Mutations in an antibody Fv designed against an Aminiphilus M48 metallopeptidase

The target was an M48 family metallopeptidase from Aminiphilus, or possibly one domain of it. The site took in the N-terminal loops and strands, a segment that is largely loop with an exposed-looking run of arginines and a tryptophan, and several helices, including a C-terminal stretch rich in arginine and leucine.

Target sequence: MKESPEFSFASATTLPFLGRHLPLTVIPPEPGTPLFRLSDERFELRRDGRDRGASLFADWCAAWLRPHIASRLPGLAEKAGVTYSGFSVRTCRSRWGSCSASGRLSFASGLAMAETDLIEYVLVHELCHRREMNHSSRFWNHVERLLPDWRSRRSRLRELSPLLRFFR

Starting Fv: VH: EVKLEESGGGLVQPGRSMKLSCVASGFTSKINIMNWVRQSPEKGLEWIAQIINLIVITETYYSDSVKGRFTISRDDSKSSVYLQMKNLRSEDMGIYYCTWRGADDTNWGQGTSVTVSS VL: DVVMTQTPLSLPVSLGDQASISCRSSQSIDDYFGETELHWYLQKPGQSPKLLIHRASNRASGVPDRFSGSGSGTDFTLKISRVEAEDLGVYFCSQDLEDTTTFGGGTKLELK

A model of the two together, with the target as the first chain:
Amino acid sequence: MKESPEFSFASATTLPFLGRHLPLTVIPPEPGTPLFRLSDERFELRRDGRDRGASLFADWCAAWLRPHIASRLPGLAEKAGVTYSGFSVRTCRSRWGSCSASGRLSFASGLAMAETDLIEYVLVHELCHRREMNHSSRFWNHVERLLPDWRSRRSRLRELSPLLRFFR
Amino acid sequence: EVKLEESGGGLVQPGRSMKLSCVASGFTSKINIMNWVRQSPEKGLEWIAQIINLIVITETYYSDSVKGRFTISRDDSKSSVYLQMKNLRSEDMGIYYCTWRGADDTNWGQGTSVTVSS
Amino acid sequence: DVVMTQTPLSLPVSLGDQASISCRSSQSIDDYFGETELHWYLQKPGQSPKLLIHRASNRASGVPDRFSGSGSGTDFTLKISRVEAEDLGVYFCSQDLEDTTTFGGGTKLELK
């Protein structure tokens, strides 16, 4: 099984996080040190984890994102006047988030690469599906009440959609 | 405004190789999606290959009809995208366009003709 | 694999006629944002395709308002309210949803 040369994580010198590009350094193996971490505004990838760099970054993104969403989502739900039955963070190559009919929310781990106001847009987007399970004008009116600049945020996030493919 | 200009087409015998070039300028985003699309009377417009610059990682994709024979690549220092075509067949004949896809628009070059003589 | 089917393959018209071209996708092509990644192109003789309509209904810059796009789900339509000579050529629809693009087979708009 061959990996594409263009997909090699080991040639990367920076990684996207919250709309920034932070340095990536490959470090020597060291027992007791995680294979992948963020320290002092720098990502560190152990050389013995190099072949797993993309999955390690995806796992790190999910781990960062879960508490961020947990801290922000209740306040946004209150402002939207809706409830939800829980959320999860998963790798997803095709969408930033989803809302089931039962009110369960799901968020792509790749959201950690986007600026925080784009993360907020996705949270509001999925919460507003608690009022409309479609993308009609009524749905967007709900989004607009919380985020008057939603069109700009949507446009910026659409430009980032290829980043979802980062996590194969 | 993104501008694209293809070159490198011409006459080639079956089984031989050819490399197409596309000079591209005017990018406003670090994420760029570039494609090769070919047009023939038999198959119409057919997407061939895509290269996506994902900030620090490059992704490539190929249609099944060319996978293993064609390679898309880029050279940012020359503002160029390439299509290396190996083991050409008569069904590869057509006009090859380089395309750029933005959030709300798409730009096409003028095309370069590839003739595979039988 | 998303298959795009255009009808008709040829559409003879007189200048001033209303023209209507259909495009059907084999599955939904709505993106995460609820927008349909369906695009329309016109290719005039000797030229490369040029974008007319993006995301089903949005006219590209410089496209006259006699062109309109509509549709949702899997069924889409391009209409020309009054055909002019400069509108003659081949029209293509495309879907652009994921990491691939597929095109319809084309509709030749030509004089009777």
């Amino acid at each position: 099984m061959k990996e594409s040369p263009e997909f090699s994580f080991a040639s990367a010198t920076t990684l996207p996080f919250l709309g920034r590009h932070l340095p990536l350094t490959v470090i020597p193996p060291e027992p007791g040190t995680p294979l992948f971490r963020l320290s002092d505004e720098r990502f560190e990838l152990r050389r013995d984890g190099r072949d797993r760099g993309a999955s390690l970054f995806a796992d790190w993104c999910a781990a960062w994102l879960r508490p961020h969403i947990a801290s922000r989502l209740p306040g946004l739900a209150e402002k939207a006047g809706v409830t939800y039955s829980g959320f999860s963070v998963r790798t997803c190559r095709s969408r930033w988030g989803s809302c089931s009919a039962s009110g369960r929310l799901s968020f792509a781990s790749g959201l950690a690469m986007a600026e925080t106001d784009l993360i907020e847009y996705v949270l509001v987007h999925e919460l507003c599906h608690r009022r409309e399970m479609n993308h009609s004008s009524r749905f967007w009116n709900h989004v607009e009440r919380l985020l008057p600049d939603w069109r700009s945020r949507r446009s910026r996030l659409r430009e980032l959609s290829p980043l979802l493919r980062f996590f194969r | 405004e993104v501008k694209l200009e293809e070159s490198g087409g011409g006459l080639v015998q079956p089984g031989r190789s050819m490399k197409l070039s596309c000079v591209a300028s005017g990018f406003t985003s670090k994420i760029n999606i570039m494609n090769w699309v070919r047009q023939s009377p038999e198959k119409g417009l057919e997407w061939i290959a895509q290269i996506i610059n994902l900030i620090v990682i490059t992704e490539t994709y190929y249609s099944d009809s060319v996978k293993g024979r064609f390679t898309i690549s880029r050279d940012d220092s020359k503002s160029s995208v390439y299509l290396q075509m190996k083991n050409l067949r008569s069904e590869d004949m057509g006009i090859y366009y380089c395309t750029w896809r933005g959030a709300d628009d798409t730009n096409w070059g003028q095309g370069t003709s590839v003739t595979v003589s039988s | 694999d998303v298959v795009m089917t255009q009808t008709p393959l040829s559409l003879p018209v007189s200048l001033g006629d209303q023209a209507s071209i259909s495009c059907r996708s084999s599955q939904s092509i709505d993106d995460y944002f609820g927008e349909t990644e369906l695009h329309w192109y016109l290719q005039k003789p000797g030229q490369s395709p040029k974008l007319l309509i993006h995301r089903a209904s949005n006219r590209a810059s410089g496209v006259p308002d006699r062109f309109s796009g509509s549709g949702s789900g899997t069924d889409f339509t391009l209409k020309i309210s009054r055909v002019e000579a400069e509108d003659l050529g081949v029209y293509f629809c495309s879907q652009d949803l994921e990491d691939t693009t597929t095109f319809g087979g084309g509709t030749k708009l030509e004089l009777k």

All structures and outcomes here came from computational prediction, and no binding was measured experimentally. Residues were numbered sequentially along each chain, not by an antibody scheme. Binder residues are marked heavy or light, and residues with no chain name belong to the target. Each variant was compared with the parent, the best design up to that point.

Variant 1. Light D99→I replaced a CDR-L3 aspartate that lay against target R165 and formed a salt bridge with it. The modelled interface improved, and this variant became the parent. The isoleucine still rested on R165, while heavy I52 gained contact with P162 and heavy L54 with F166. An arginine offers an aliphatic stem as well as a charge, and nonpolar packing around this part of the C-terminal helix may have been worth more than the ion pair.

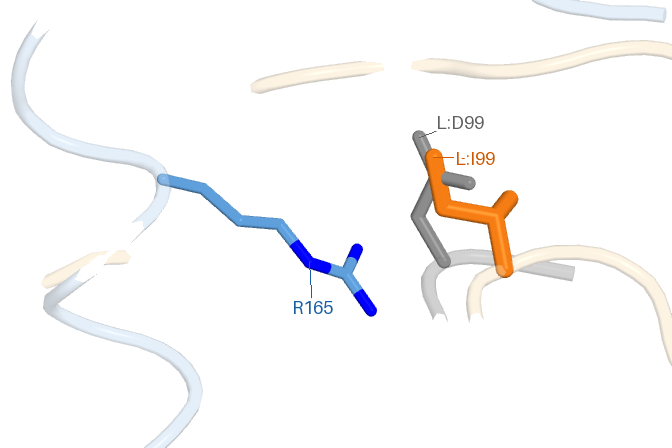
Light D99→I beside target R165, with the old side chain in gray, the new one in orange and the target in blue. These views use one predicted model apiece and draw its polar contacts as dashes; the text follows the consensus of the predictions, so the two can differ.

Variant 2. In heavy V56→I / light E35→D, the CDR-H2 valine had touched target A12 and F166, and the CDR-L1 glutamate had formed salt bridges with R154 and R158. The modelled interface was essentially unchanged, so the parent was kept. The longer isoleucine also reached T14, L15 and P16, whereas the shorter aspartate paired only with R158. Heavy A103 gained contact with R158, and heavy E59 and Y61 lost their polar links to R93. Gains and losses may have cancelled.

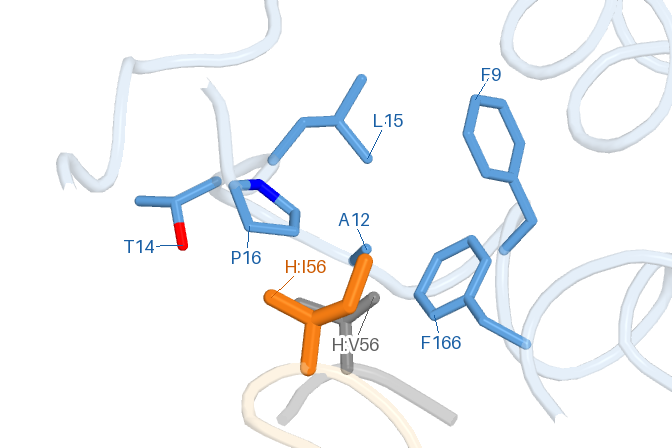
Heavy V56→I with target F9, A12, T14, L15, P16 and F166.

Variant 3. Heavy A103→L / light Y32→W altered a CDR-H3 alanine resting on target E159 and a CDR-L1 tyrosine that lay among R95, W96, G97 and H125 and hydrogen-bonded to E126. Neither mutation was carried forward, as the modelled interface held level. The leucine touched R158. The tryptophan kept the bond to E126, extended to Y121, V122 and L157, and added hydrogen bonds to the G97 backbone and, through its own backbone, to H135. The pocket evidently had room for an indole, but lost contacts may have offset this: heavy I52 left P162, heavy L54 left F166, and light F33 exchanged Y121 for W96.

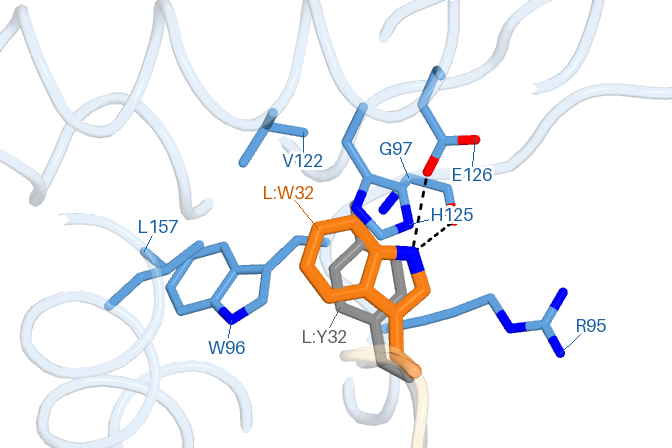
Light Y32→W with target R95, W96, G97, V122, H125, E126 and L157.

Variant 4. Heavy K30→R / heavy V56→I / light Y32→W combined two earlier mutations with one at a CDR-H1 lysine that only grazed target H21. The valine had contacted A12 and F166, and the tyrosine had occupied the pocket between W96 and H125. Again the modelled interface showed no real change, and the parent stood. The arginine settled against H21, the isoleucine added L15 and P16, and the tryptophan filled the pocket much as before, without the H135 bond. Heavy Y61 lost its bond to R93, and light F33 again moved from Y121 to W96. Broader contact alone did not make a better design.

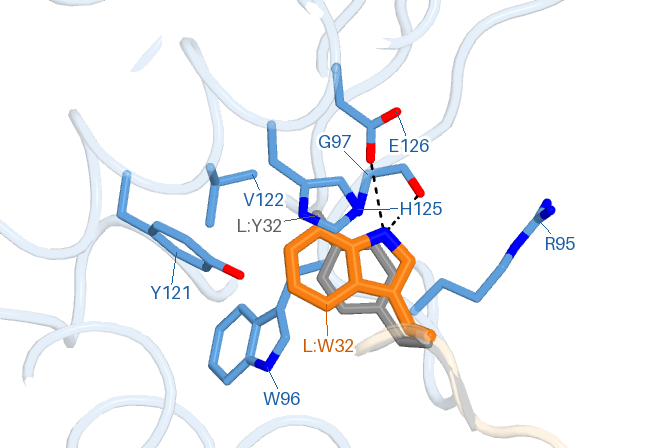
Light Y32→W with target R95, W96, G97, Y121, V122, H125 and E126.

Variant 5. Light Y32→H was a single mutation of the tyrosine that spanned target R95, W96, G97 and H125 and bonded to E126. The modelled interface deteriorated sharply, and the variant was dropped. The histidine retained only R95, along with a new backbone hydrogen bond to H135. Light D31 also lost its salt bridge with R158, and heavy I52 shifted from P162 to R165. The smaller, more polar ring was probably unable to fill the pocket or reach E126, unsettling the neighbouring loop.

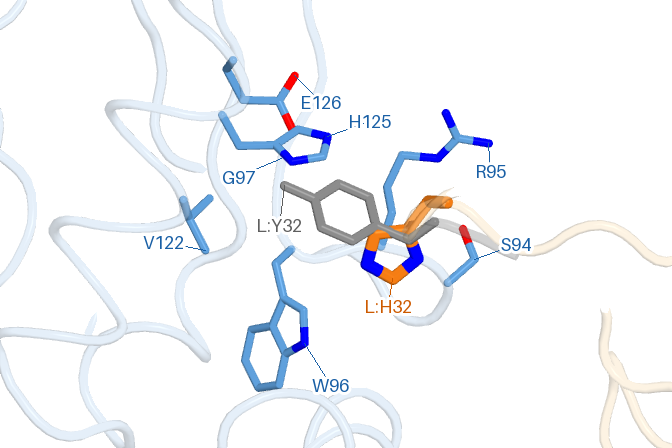
Light Y32→H with target S94, R95, W96, G97, V122, H125 and E126.

Variant 6. Light F33→Y / light G34→Y / light E35→Q changed three consecutive CDR-L1 residues. The phenylalanine had nestled against target Y121, R154, L157 and R158, the glycine had only brushed H135, and the glutamate had paired with R154 and R158. A large deterioration of the modelled interface followed, and the parent was retained. No reliable binding arrangement was predicted, so new contacts could not be assigned. A hydroxyl in a largely nonpolar slot, lost glycine flexibility and the removal of a charge facing two arginines were all plausible causes, but could not be separated.

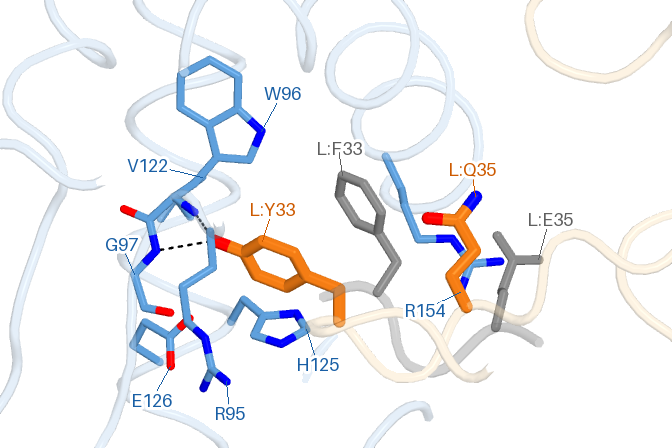
Light F33→Y / light E35→Q with target R95, W96, G97, V122, H125, E126 and R154.

Variant 7. Heavy I57→W / light F33→M replaced a CDR-H2 isoleucine lying on target F7 and F166 and the phenylalanine held by Y121, R154, L157 and R158. The modelled interface deteriorated greatly, and both mutations were discarded. The tryptophan touched S8, A54 and F166 and bonded to the F166 backbone. The methionine contacted only Y121 and H125, giving up the helix that carries R154 and R158. Light D31 lost its salt bridge, and light Y32 lost G97 and H125 while bonding to the W96 backbone. This pattern suggested that the phenyl ring had braced CDR-L1, although the bulky heavy-chain mutation could also have contributed.

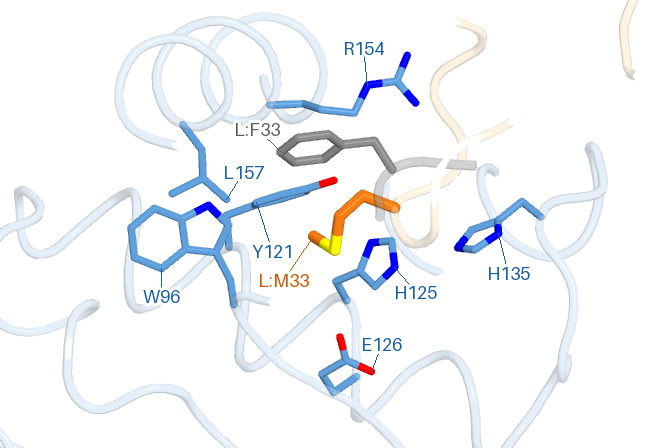
Light F33→M with target W96, Y121, H125, E126, H135, R154 and L157.

Variant 8. Heavy K30→R / light Y32→W / light E35→D brought together mutations of the lysine at the edge of target H21, the tyrosine in the W96 and H125 pocket, and the glutamate paired with R154 and R158. The modelled interface improved, making this the new parent. The arginine lay against H21, and the tryptophan made its wider pocket contacts with hydrogen bonds to G97, E126 and H135. This time the aspartate kept both salt bridges and also packed against R158. Light F33 lost Y121 but gained a backbone hydrogen bond to R154. Each mutation had appeared before in a neutral variant, so the benefit may have come from the combination, perhaps through a closer fit of CDR-L1.

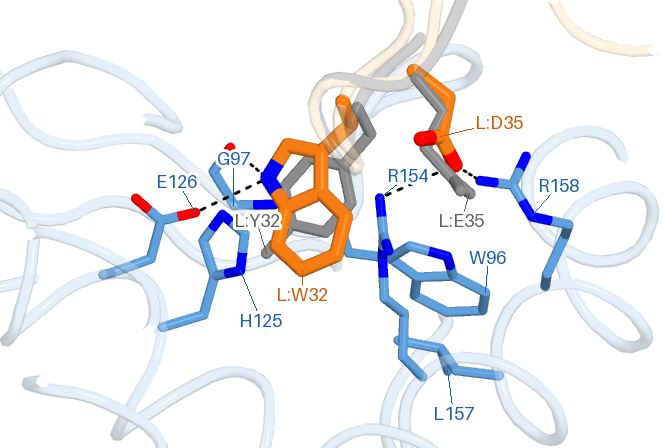
Light Y32→W / light E35→D with target W96, G97, H125, E126, R154, L157 and R158.

Variant 9. Heavy V56→I / light T100→K changed the valine on target A12 and F166 and a CDR-L3 threonine that touched K2. The modelled interface neither improved nor deteriorated appreciably, and the parent remained. The isoleucine traded A12 for L15, the lysine found no lasting partner, and heavy R30 gained a hydrogen bond to H21. Isoleucine at heavy 56 had now appeared in three neutral variants, suggesting that this patch accepted either branched side chain.

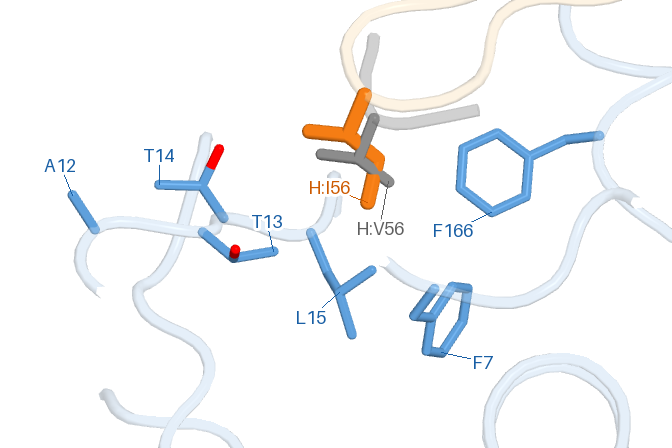
Heavy V56→I with target F7, A12, T13, T14, L15 and F166.

Variant 10. Heavy I57→S put a small polar residue in place of the isoleucine that contacted target F7 and F166. With the modelled interface about the same, the mutation was not adopted. The serine still touched F7, and heavy V56 picked up L15. A large hydrophobic side chain was apparently dispensable here, possibly because neighbouring CDR-H2 residues also covered F166.

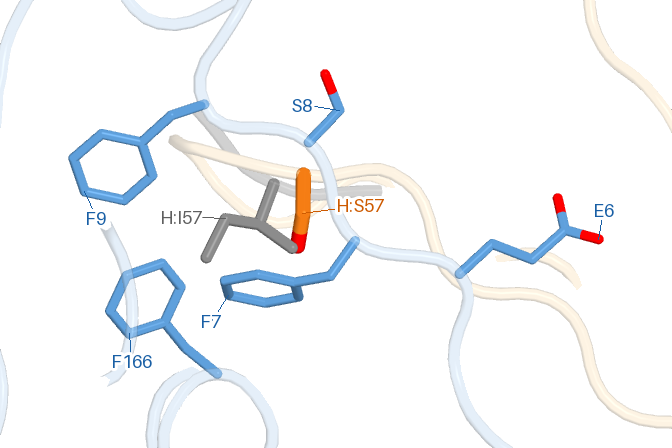
Heavy I57→S with target E6, F7, S8, F9 and F166.

Variant 11. In light W32→L / light T100→Y, the tryptophan had contacted target R95, W96, Y121, V122, H125 and L157 and bonded to G97, E126 and H135, while the threonine had touched K2. The modelled interface deteriorated severely, and the parent was kept. The prediction no longer placed the Fv with confidence. Removing the indole was the likelier cause, given its many partners, but this pair could not establish that.

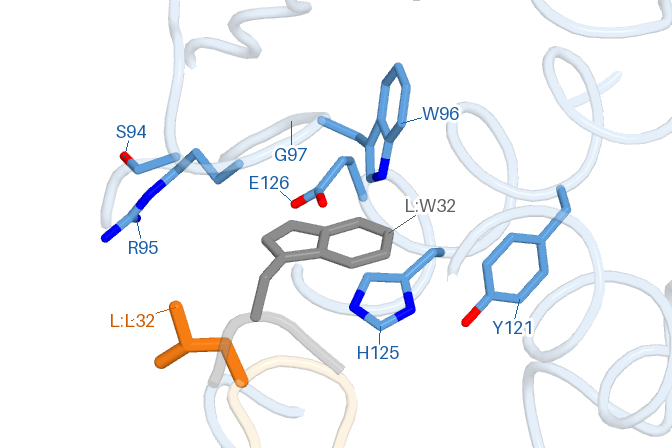
Light W32→L with target S94, R95, W96, G97, Y121, H125 and E126.

Variant 12. Light W32→L alone removed the same tryptophan from its pocket beside target W96, H125 and E126. The deterioration of the modelled interface was again large, and the variant was rejected. No dependable pose emerged, showing that this mutation was sufficient for the loss. Leucine is hydrophobic but has neither a broad flat ring nor a side-chain hydrogen-bond donor. Taken with the histidine result, this suggested that the pocket needed a large aromatic group able to reach E126.

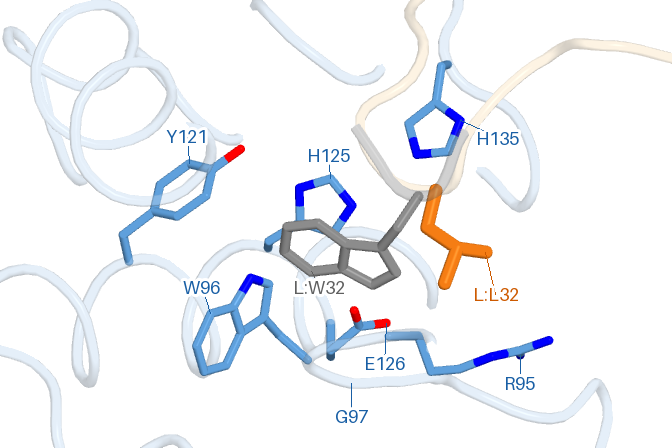
Light W32→L with target R95, W96, G97, Y121, H125, E126 and H135.

Variant 13. Light E98→W replaced a CDR-L3 glutamate that made only marginal contact with target R165. The modelled interface stayed much as it was, and so did the parent. The tryptophan lay against S94, and heavy R30 gained a hydrogen bond to H21. The position seemed peripheral, with neither charge nor bulk counting for much.

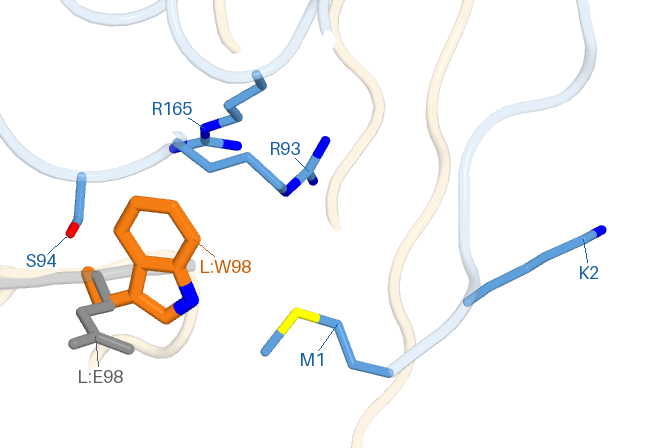
Light E98→W with target M1, K2, R93, S94 and R165.

Variant 14. Heavy M34→F / heavy I57→S paired a mutation of a CDR-H1 methionine, which had no persistent target contact, with one of the isoleucine on target F7 and F166. The modelled interface improved, and both mutations passed into the parent. The phenylalanine also stayed clear of the target, and the serine only skimmed E6 and F166. Heavy L54 lost P162 and heavy I55 lost H21, so the contacts did not explain the gain. Because the serine alone had been neutral in the same parent, the phenylalanine was implicated, alone or together with it, perhaps by supporting the loops from inside the domain.

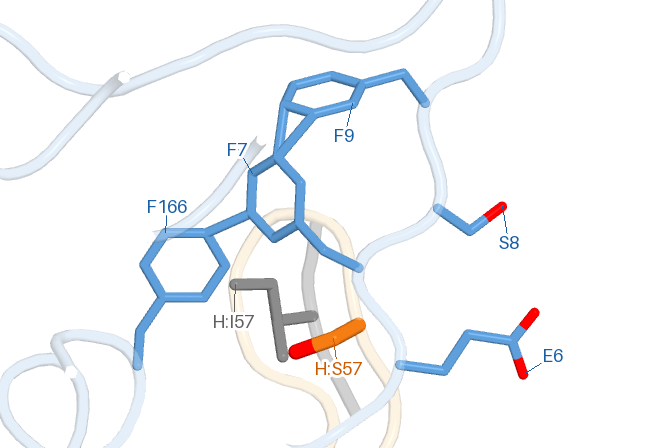
Heavy I57→S with target E6, F7, S8, F9 and F166.

Variant 15. Heavy R30→Q / heavy I31→W / light D31→E altered the arginine on target H21, the CDR-H1 isoleucine on P162 and L163, and the CDR-L1 aspartate paired with R158. The modelled interface deteriorated markedly, and none was retained. The glutamine hardly reached H21, and the tryptophan touched the same two residues as the isoleucine. Despite keeping its charge, the glutamate left R158 and only brushed H135. Light E37 also lost its salt bridge with R158, while light W32 gained a backbone bond to H125. Disruption of the acidic cluster around R158 was a plausible cause, though no mutation was tested singly.

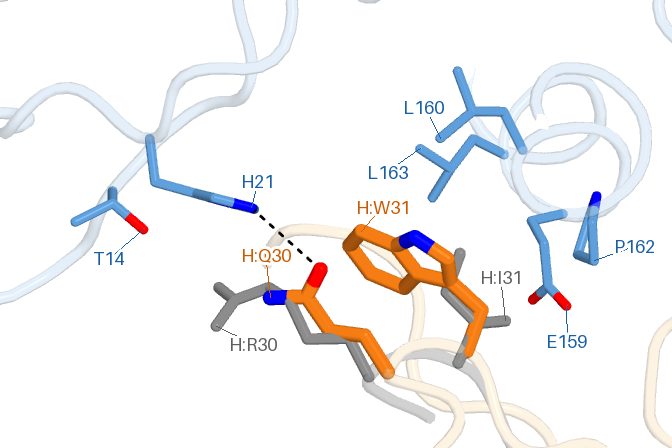
Heavy R30→Q / heavy I31→W with target T14, H21, E159, L160, P162 and L163.

Variant 16. Heavy I52→R replaced a CDR-H2 isoleucine in light contact with target P162 and R165. The modelled interface deteriorated greatly, leaving the parent in place. The new arginine sat close to R165, which lost both its hydrogen bond to heavy Q50 and its contact with heavy L54. New contacts from heavy I31, L54 and I55 to L160, P162 and H21, respectively, did not compensate. Repulsion between the two positive charges was the likely reason.

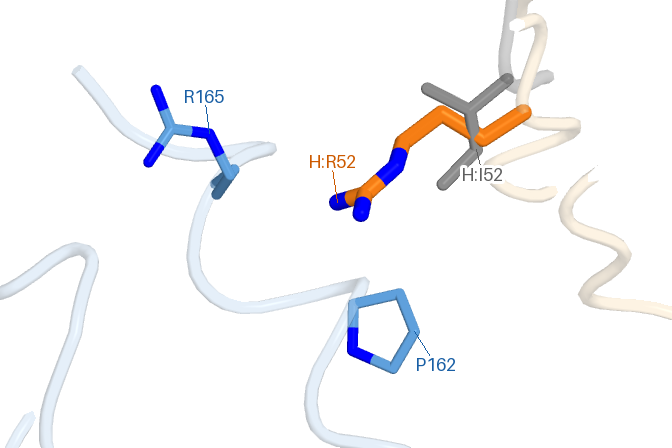
Heavy I52→R with target P162 and R165.

The best design overall was variant 14, which carried heavy K30→R / M34→F / I57→S and light Y32→W / E35→D / D99→I. Its modelled interface was confidently predicted and greatly improved over that of the starting Fv.

Final Fv: VH: EVKLEESGGGLVQPGRSMKLSCVASGFTSRINIFNWVRQSPEKGLEWIAQIINLIVSTETYYSDSVKGRFTISRDDSKSSVYLQMKNLRSEDMGIYYCTWRGADDTNWGQGTSVTVSS VL: DVVMTQTPLSLPVSLGDQASISCRSSQSIDDWFGDTELHWYLQKPGQSPKLLIHRASNRASGVPDRFSGSGSGTDFTLKISRVEAEDLGVYFCSQDLEITTTFGGGTKLELK

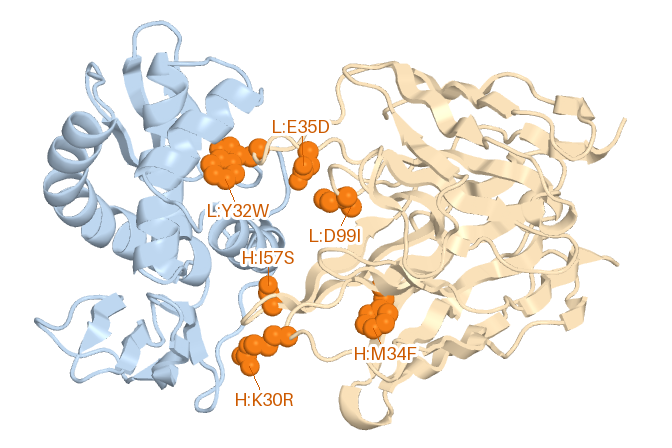
The final complex, with the target in pale blue, the binder in pale orange and the side chains that differ from the start as orange spheres.

The predictions favored a binder anchored by CDR-L1. Light 32 called for a large aromatic hydrogen-bond donor, tryptophan or tyrosine, in the pocket formed by target R95, W96, H125 and E126; histidine and leucine there were heavily penalized. Beside it, the best designs kept phenylalanine at light 33 against R154, L157 and R158, and acidic residues at light 31, 35 and 37 around R158. Every variant that altered light 31 or 33 fared far worse, although always with other mutations present.

On the heavy chain, the favored arrangement placed aliphatic residues at 31, 33, 54, 55 and 56 over the target's hydrophobic patch of F7, F9, L15, P16, P162, L163 and F166. Arginine at heavy 30 lay on H21, and phenylalanine at heavy 34 with serine at heavy 57 helped without evident new contacts. Near target R165, the predictions favored uncharged residues, such as glutamine at heavy 50 and isoleucine at light 99, and strongly disfavored a positive charge at heavy 52. Added bulk at heavy 56, heavy 103 or light 98 came with no predicted gain.